Fitting a minibinder to toad neurophysin

The binding site on mesotocin-neurophysin MT from Bufo japonicus poses a mixed chemical problem. Much of it is loop, with greasy side chains, charged groups and exposed backbone lying close together. A helical minibinder has to cover the greasy parts while making up for the water it strips from the polar ones.

Target sequence: SVIDFMDVRKCIPCGPRNKGHCFGPNICCGEELGCYFGTTETLRCQEENFLPSPCESGRKPCGNNGGNCARSGICCNHESCTMDPACEQDSVFS

Starting binder, 94 residues: SREMDEAIFALRRFLEAADELKDDPSTRSRYNQNRAEVQRKMKALLELLEREDRELFEILVAISRELVEAYQNGDRESAKKYAEMLLEEIEAAQ

Predicted complex (target, then binder):
Amino acid sequence: SVIDFMDVRKCIPCGPRNKGHCFGPNICCGEELGCYFGTTETLRCQEENFLPSPCESGRKPCGNNGGNCARSGICCNHESCTMDPACEQDSVFS
Amino acid sequence: SREMDEAIFALRRFLEAADELKDDPSTRSRYNQNRAEVQRKMKALLELLEREDRELFEILVAISRELVEAYQNGDRESAKKYAEMLLEEIEAAQ
């Protein structure tokens, strides 16, 4: 398509067996993993800050500060995660 | 339209993040998150305009290509310039 150049890649995988994705420099979440905050599982997520192209994780926007659903019931932006009933439906990852 | 309002909001948030960008992980992550959000919201707007306003579509596609190129080159000054151009064109079309 003419506008595919606007597509945003998924952030790099993180966490055990690469089953999570980075939501921020210190946030790694996966639907079955839950979320890791500021642990060794999140170290790769700091590398994303230095890549030239932007990325995004999650498929469903949520919250008031640019978040995406990280797993059932949880909305994360680049700094934090909160409980959010809008994320409680089907898997937020494909 | 909702797509225009959402694109305007994303562009303004990106411009704020660009002004606050420092050499630290938090502001860099916020900057990158807002770059991604601009791409997502602009793509949704462009999909609508391709069907509803071909003339504006062509204008915004041309500017959006420069914005994405500026992103990929790490050219923060040009990225800011092209985001401002998009904002001006969309606001004028409302």

Every structure and binding outcome here is computed, not measured. Each variant is built from and compared with the reference, the best design so far. Replaced residues always belong to the binder, and the partners they touch belong to the target.

1. Is the Gln33Trp, Tyr71Leu variant worth synthesizing for tighter binding? Gln33, on helix 2, hydrogen-bonds to target Gly66 and His78; Tyr71, on helix 3, grazes Pro52 and Pro54. Prediction: Likely yes, for a slight gain. Trp33 lies against Cys11, Cys22, Phe23, Gly24, Pro25, Glu48, Cys55 and His78, while Leu71 has no lasting contact. Burying the broad indole ring probably helps. Both replacements enter the reference.

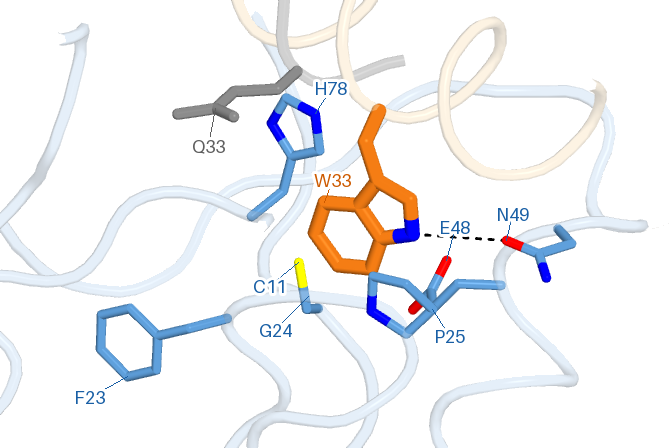
Gln33Trp, old side chain gray and new orange, with target residues including Phe23, Pro25 and His78 in blue. Throughout, dashed lines are the polar contacts of just the one model drawn; the text counts only contacts that most of the models share.

2. Could Asn32Ala with Phe57Trp give a tighter hold? Asn32 hydrogen-bonds to the target's Asn49 backbone, and Phe57, on helix 3, touches Val2 and Ile3. Prediction: No, the hold stays similar. Ala32 rests on Asn49 and Trp57 keeps only Val2. New hydrogen bonds elsewhere may offset the losses. The reference stands.

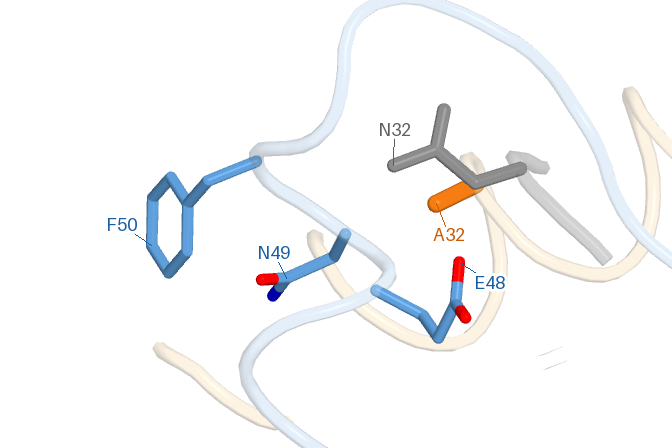
Asn32Ala beside target Glu48, Asn49 and Phe50.

3. How would Trp33Gln with Glu47Lys change the interaction? Trp33 covers the patch around target Phe23, and Glu47 touches Ile3. Prediction: It would weaken it. Lys47 still touches Ile3, but Gln33 retains only His78, so uncovering the patch is the likelier cause.

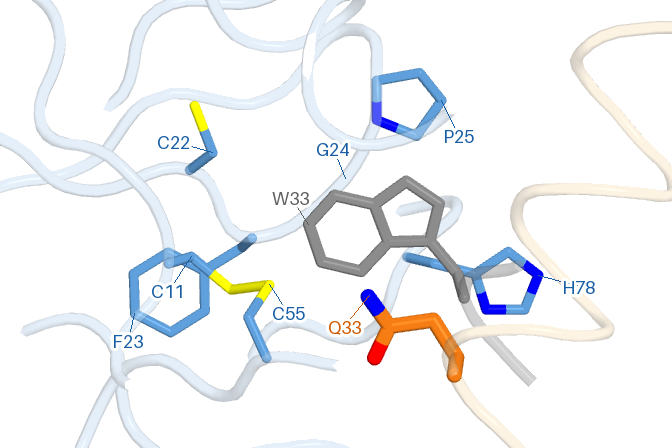
Trp33Gln with target Phe23, Cys55 and His78.

4. Does Asn32Leu with Lys43His weaken binding? Asn32 bonds to the target's Asn49 backbone; Lys43, further along helix 2, lies over Ile3 and Met6 and forms a salt bridge with Asp7. Prediction: Yes, it does. Both new side chains pack against the target, but the hydrogen bond and salt bridge disappear. Mostly uncharged histidine is probably a poor partner for Asp7.

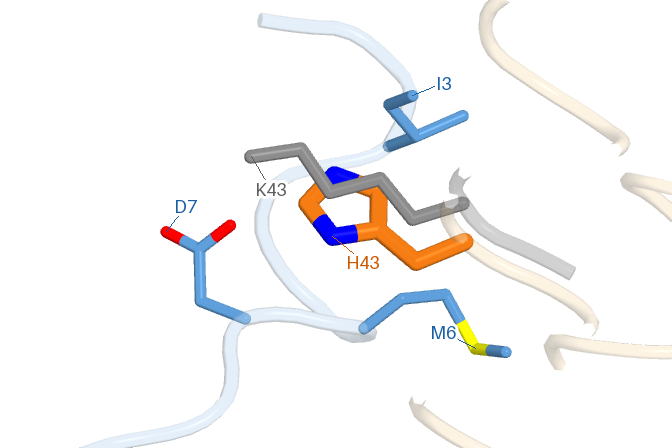
Lys43His near target Ile3, Met6 and Asp7.

5. Is Asn32Gln with Trp33Asn worth making for tighter binding? Asn32 bonds to target Asn49, and Trp33 spans the Phe23 patch. Prediction: No, it probably binds worse. Gln32 only brushes Leu51, Pro52 and Pro54, and Asn33 scarcely reaches Phe23, Asn77 and His78. A small amide seems unable to stand in for the indole.

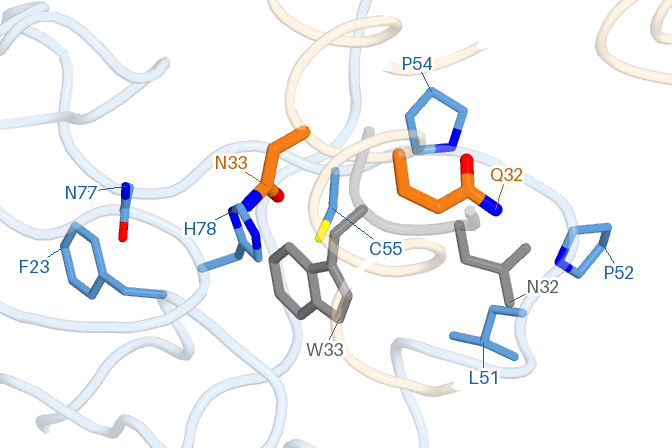
Trp33Asn and Asn32Gln with target Phe23, Leu51, Pro54 and His78.

6. Could Pro25Val with Ser29Met tighten the hold? Early in helix 2, binder Pro25 grazes target Asn49, while Ser29 hydrogen-bonds to Asn49 and touches the target's own Pro25. Prediction: No, a looser hold. Val25 has no stable partner, and Met29 meets target Pro25, Gln46 and Asn49 without the hydrogen bond. Losing that bond, or proline's rigidity, may be responsible.

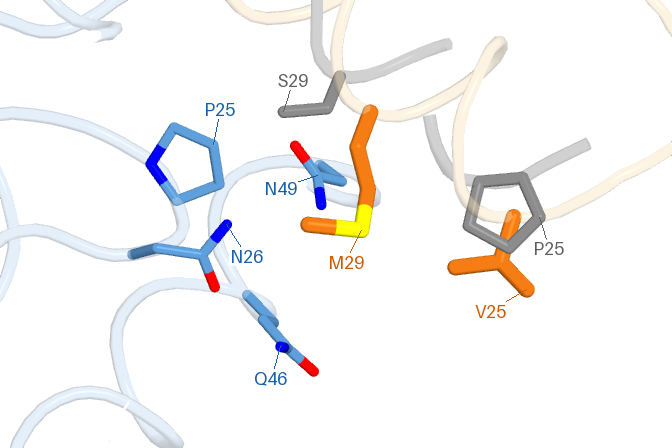
Ser29Met and Pro25Val near target Pro25, Gln46 and Asn49.

7. How would Trp33Phe with Arg65Lys alter the interaction? Trp33 covers the target's Phe23 patch; Arg65, on helix 3, bonds to the Val2 backbone and leans on Phe5. Prediction: It would weaken it. Binder Phe33 settles instead against Gly66, Asn77 and His78, and Lys65 keeps only Phe5. An aromatic ring alone is apparently not enough at position 33.

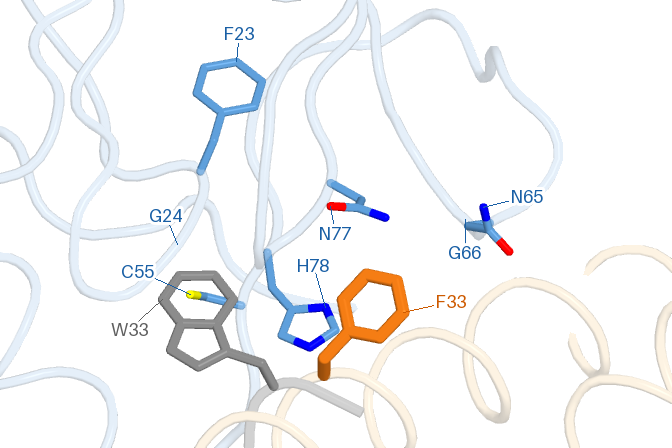
Trp33Phe with target Phe23, Gly66, Asn77 and His78.

8. Does Arg30Leu with Arg65Lys weaken binding? Arg30 forms a salt bridge with target Glu79, and Arg65 engages Val2 and Phe5. Prediction: No, binding looks unaffected. Leu30 hardly reaches Glu79 and Lys65 again keeps only Phe5. Both polar links seem dispensable, which points to Trp33Phe as the previous variant's problem. The reference is unchanged.

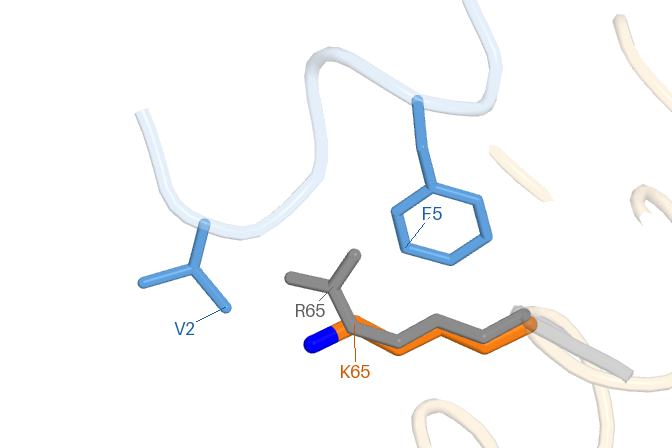
Arg65Lys beside target Val2 and Phe5.

9. Is Ala36Ile with Phe57Tyr worth synthesizing for a tighter binder? Ala36, midway along helix 2, sits against target Pro54; Phe57 touches Val2 and Ile3. Prediction: No, it probably binds far worse. No reliable bound arrangement emerges, so contacts cannot explain the result. Branched isoleucine may crowd Pro54, though tyrosine's added hydroxyl could also matter.

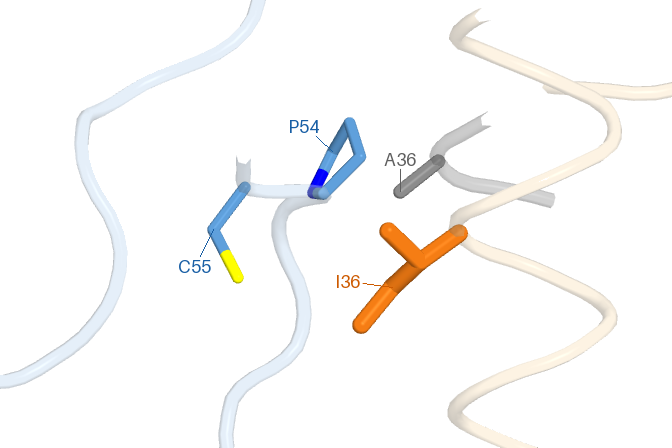
Ala36Ile with target Pro54 and Cys55.

10. Could Asn32Gln with Glu84Arg give a tighter hold? Asn32 bonds to the target's Asn49 backbone, while Glu84, on helix 4, has no regular partner. Prediction: Yes, a tighter hold. Gln32 hydrogen-bonds to the Glu48 and Leu51 backbone, and Arg84 stays off the interface. Glutamine's extra reach may help when Trp33 is present, unlike in variant 5, although an indirect effect of Arg84 remains possible. Both replacements join the reference.

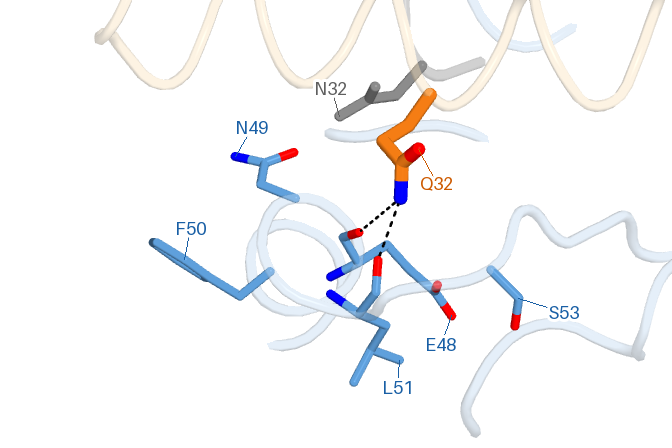
Asn32Gln near target Glu48, Asn49 and Leu51.

11. How would Arg28His with Ser64Met change the interaction? Arg28 touches target Asn49, and Ser64, on helix 3, sits against Phe5 and Met6. Prediction: It would weaken it. His28 adds a bond to the Asn49 backbone and contact with Phe50. Met64 keeps serine's partners, but binder Gln39 and Met42 lose their packing against target Met6, suggesting that the added bulk disturbs the fit.

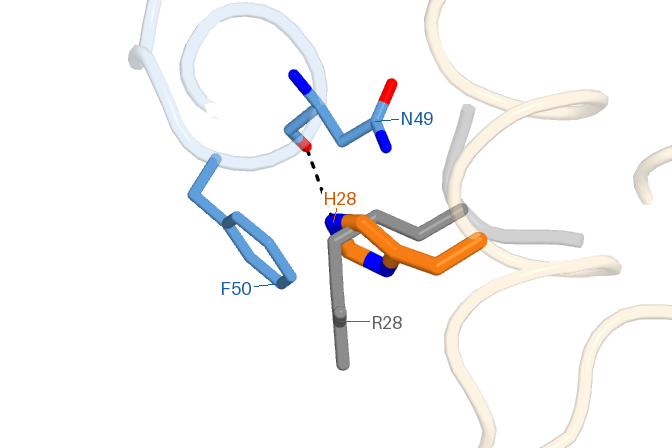
Arg28His beside target Asn49 and Phe50.

12. Does Gln32Ile with Arg40Ala weaken binding? Gln32 bonds to the target backbone at Glu48 and Leu51; Arg40 pairs with Glu56 and bonds to the Gly66 backbone. Prediction: No, binding looks unaffected. Ile32 skims Glu48 and Asn49, and Ala40 touches Val8 and Glu56. New contacts from binder Arg2 and Phe9 may compensate, or the lost bonds may be worth little. The reference stays.

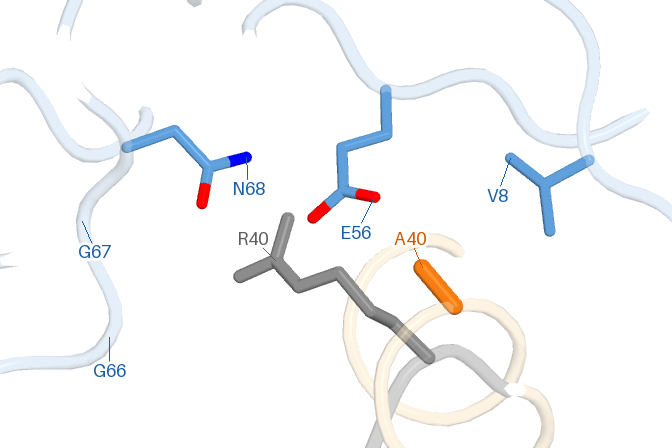
Arg40Ala with target Val8, Glu56 and Gly66.

13. Is Gln32Arg with Asn34Arg worth making for tighter binding? Gln32 bonds to target Glu48 and Leu51, while Asn34 only grazes His78. Prediction: Yes, likely worth it. Arg32 bonds to the backbone of Glu48, Leu51 and Ser53, despite the like charge of target Arg9 nearby. Arg34 bonds to Asn65 through both its backbone and side chain, and rests on His78. Long hydrogen-bond donors seem to suit these exposed groups. This becomes the reference.

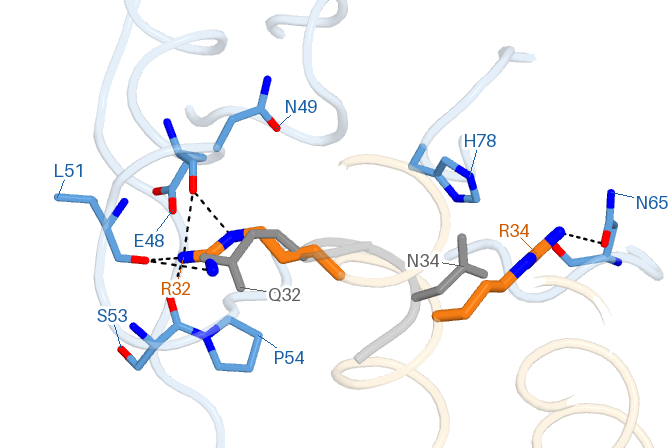
Gln32Arg and Asn34Arg with target Glu48, Leu51, Ser53, Asn65 and His78.

14. Could Gln39Trp with Arg65Phe tighten the hold? Gln39 bonds to the target's Met6 backbone and touches Met6 and Val8; Arg65 bonds to Val2 and leans on Phe5. Prediction: No, a far looser hold. Trp39 touches Met6, Val8 and Pro54, and Phe65 touches Phe5, but both backbone bonds vanish. Binder Arg32 also loses its bonds to Glu48 and Ser53, so the rings may shift the whole fit.

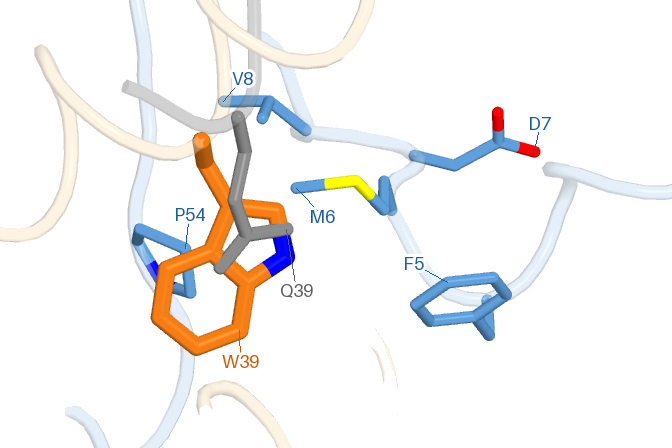
Gln39Trp among target Met6, Val8 and Pro54.

15. How would Arg32Asn with Lys43Tyr affect the interaction? Arg32 bonds to target Glu48, Leu51 and Ser53; Lys43 covers Ile3 and Met6 and now pairs with Asp4 and Asp7. Prediction: It would weaken it. Asn32 bonds only to the Asn49 backbone, and Tyr43 touches Ile3, Met6 and Asp7 without salt bridges. Lost reach and lost charge may both contribute.

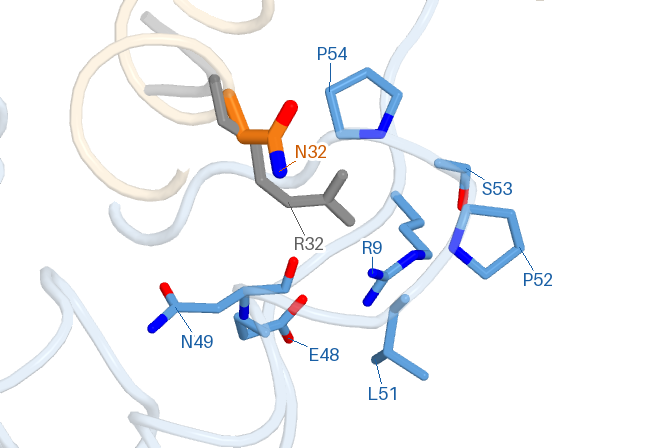
Arg32Asn near target Glu48, Asn49, Leu51 and Ser53.

16. Does Arg35Met with Glu88Lys weaken binding? Arg35 lies against target Pro54, and Glu88, on helix 4, makes no lasting contact. Prediction: Yes, it does. Met35 keeps Pro54 and Lys88 stays free, so their own contacts explain little. The cost may be indirect, as binder Ala36 leaves Pro54 and Arg34 loses its bond to the Asn65 side chain.

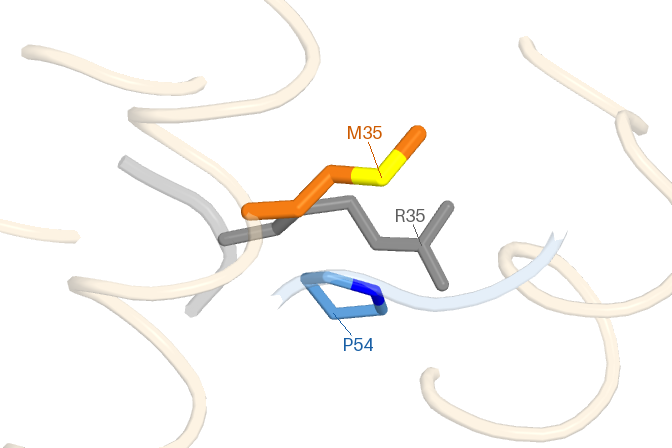
Arg35Met beside target Pro54.

17. Is Arg35Met with Ser64Ala worth synthesizing for tighter binding? Arg35 touches target Pro54, and Ser64 touches Phe5 and Met6. Prediction: No, it probably binds worse. Met35 retains Pro54, while Ala64 keeps only Phe5. Binder Arg34 again loses its bond to the Asn65 side chain, hinting that Arg35 helps position its neighbour.

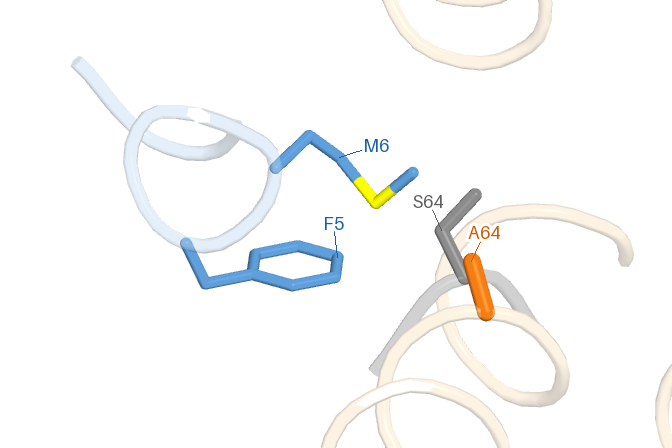
Ser64Ala with target Phe5 and Met6.

18. Could Arg32Met with Ser64Ala give a tighter hold? Arg32 bonds to the target backbone around Leu51, and Ser64 meets Phe5 and Met6. Prediction: No, a looser hold. Met32 merely touches Asn49, and Ala64 again loses Met6. Methionine's side chain cannot donate hydrogen bonds, but either replacement could carry the cost.

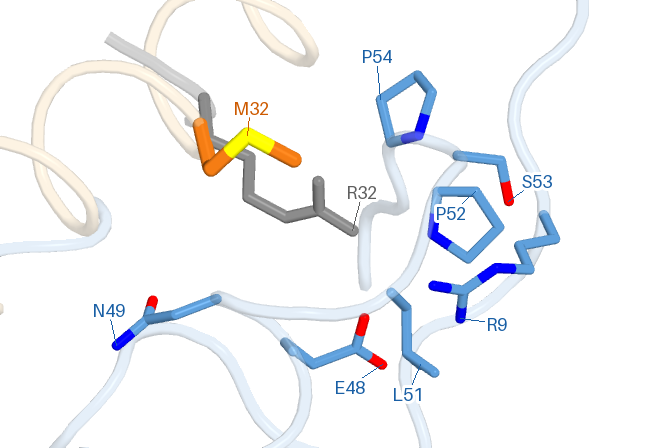
Arg32Met near target Glu48, Asn49, Leu51 and Ser53.

19. How would Arg32Asn with Arg34Asn change the interaction? Arg32 bonds to target Glu48, Leu51 and Ser53, while Arg34 engages Asn65 and His78. Prediction: It would weaken it greatly. Asn32 bonds to the Asn49 backbone and Asn34 to His78. The short, neutral amides apparently cannot reproduce the arginines' reach into the target's loops.

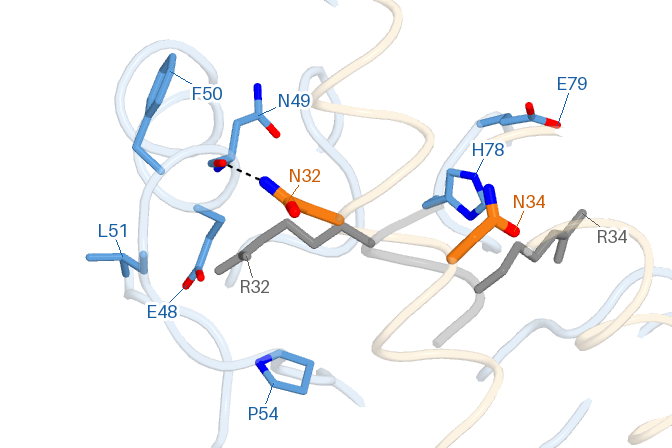
Arg32Asn and Arg34Asn with target Asn49, Leu51 and His78.

The best design is variant 13, predicted to bind far better than the start, with a confidently modelled interface. Relative to the start, it carries Asn32Arg, Gln33Trp, Asn34Arg, Tyr71Leu and Glu84Arg.

Final sequence: SREMDEAIFALRRFLEAADELKDDPSTRSRYRWRRAEVQRKMKALLELLEREDRELFEILVAISRELVEALQNGDRESAKKYARMLLEEIEAAQ

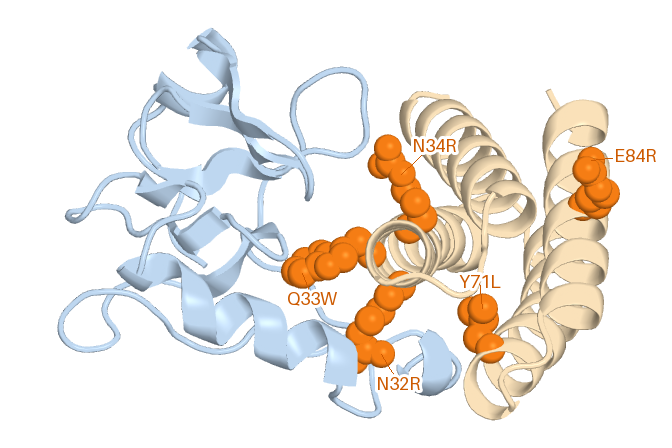
The final complex, target pale blue and binder pale orange, with side chains that differ from the start as orange spheres.

So what does this target want? Replacements come in pairs here, so preferences at single positions are inferences. The predictions favor an interface carried by helix 2, with tryptophan at binder position 33 covering the target's Phe23 patch; variants with glutamine, asparagine or phenylalanine there all fall behind. They also favor flanking arginines at 32 and 34 that reach exposed backbone, a positive lysine at 43 facing target Asp4 and Asp7, and keeping binder Ser29, Arg35, Ala36 and Gln39.

On helix 3, they favor keeping Ser64 against target Phe5 and Met6, while binder Phe57, Val61 and Val68 cover the target's greasy N-terminal stretch. The arginines at binder positions 30, 40 and 65 look more negotiable. The predictions argue against adding bulk at 36, 39 or 64, removing the charge at 43, and shortening 32 and 34 together.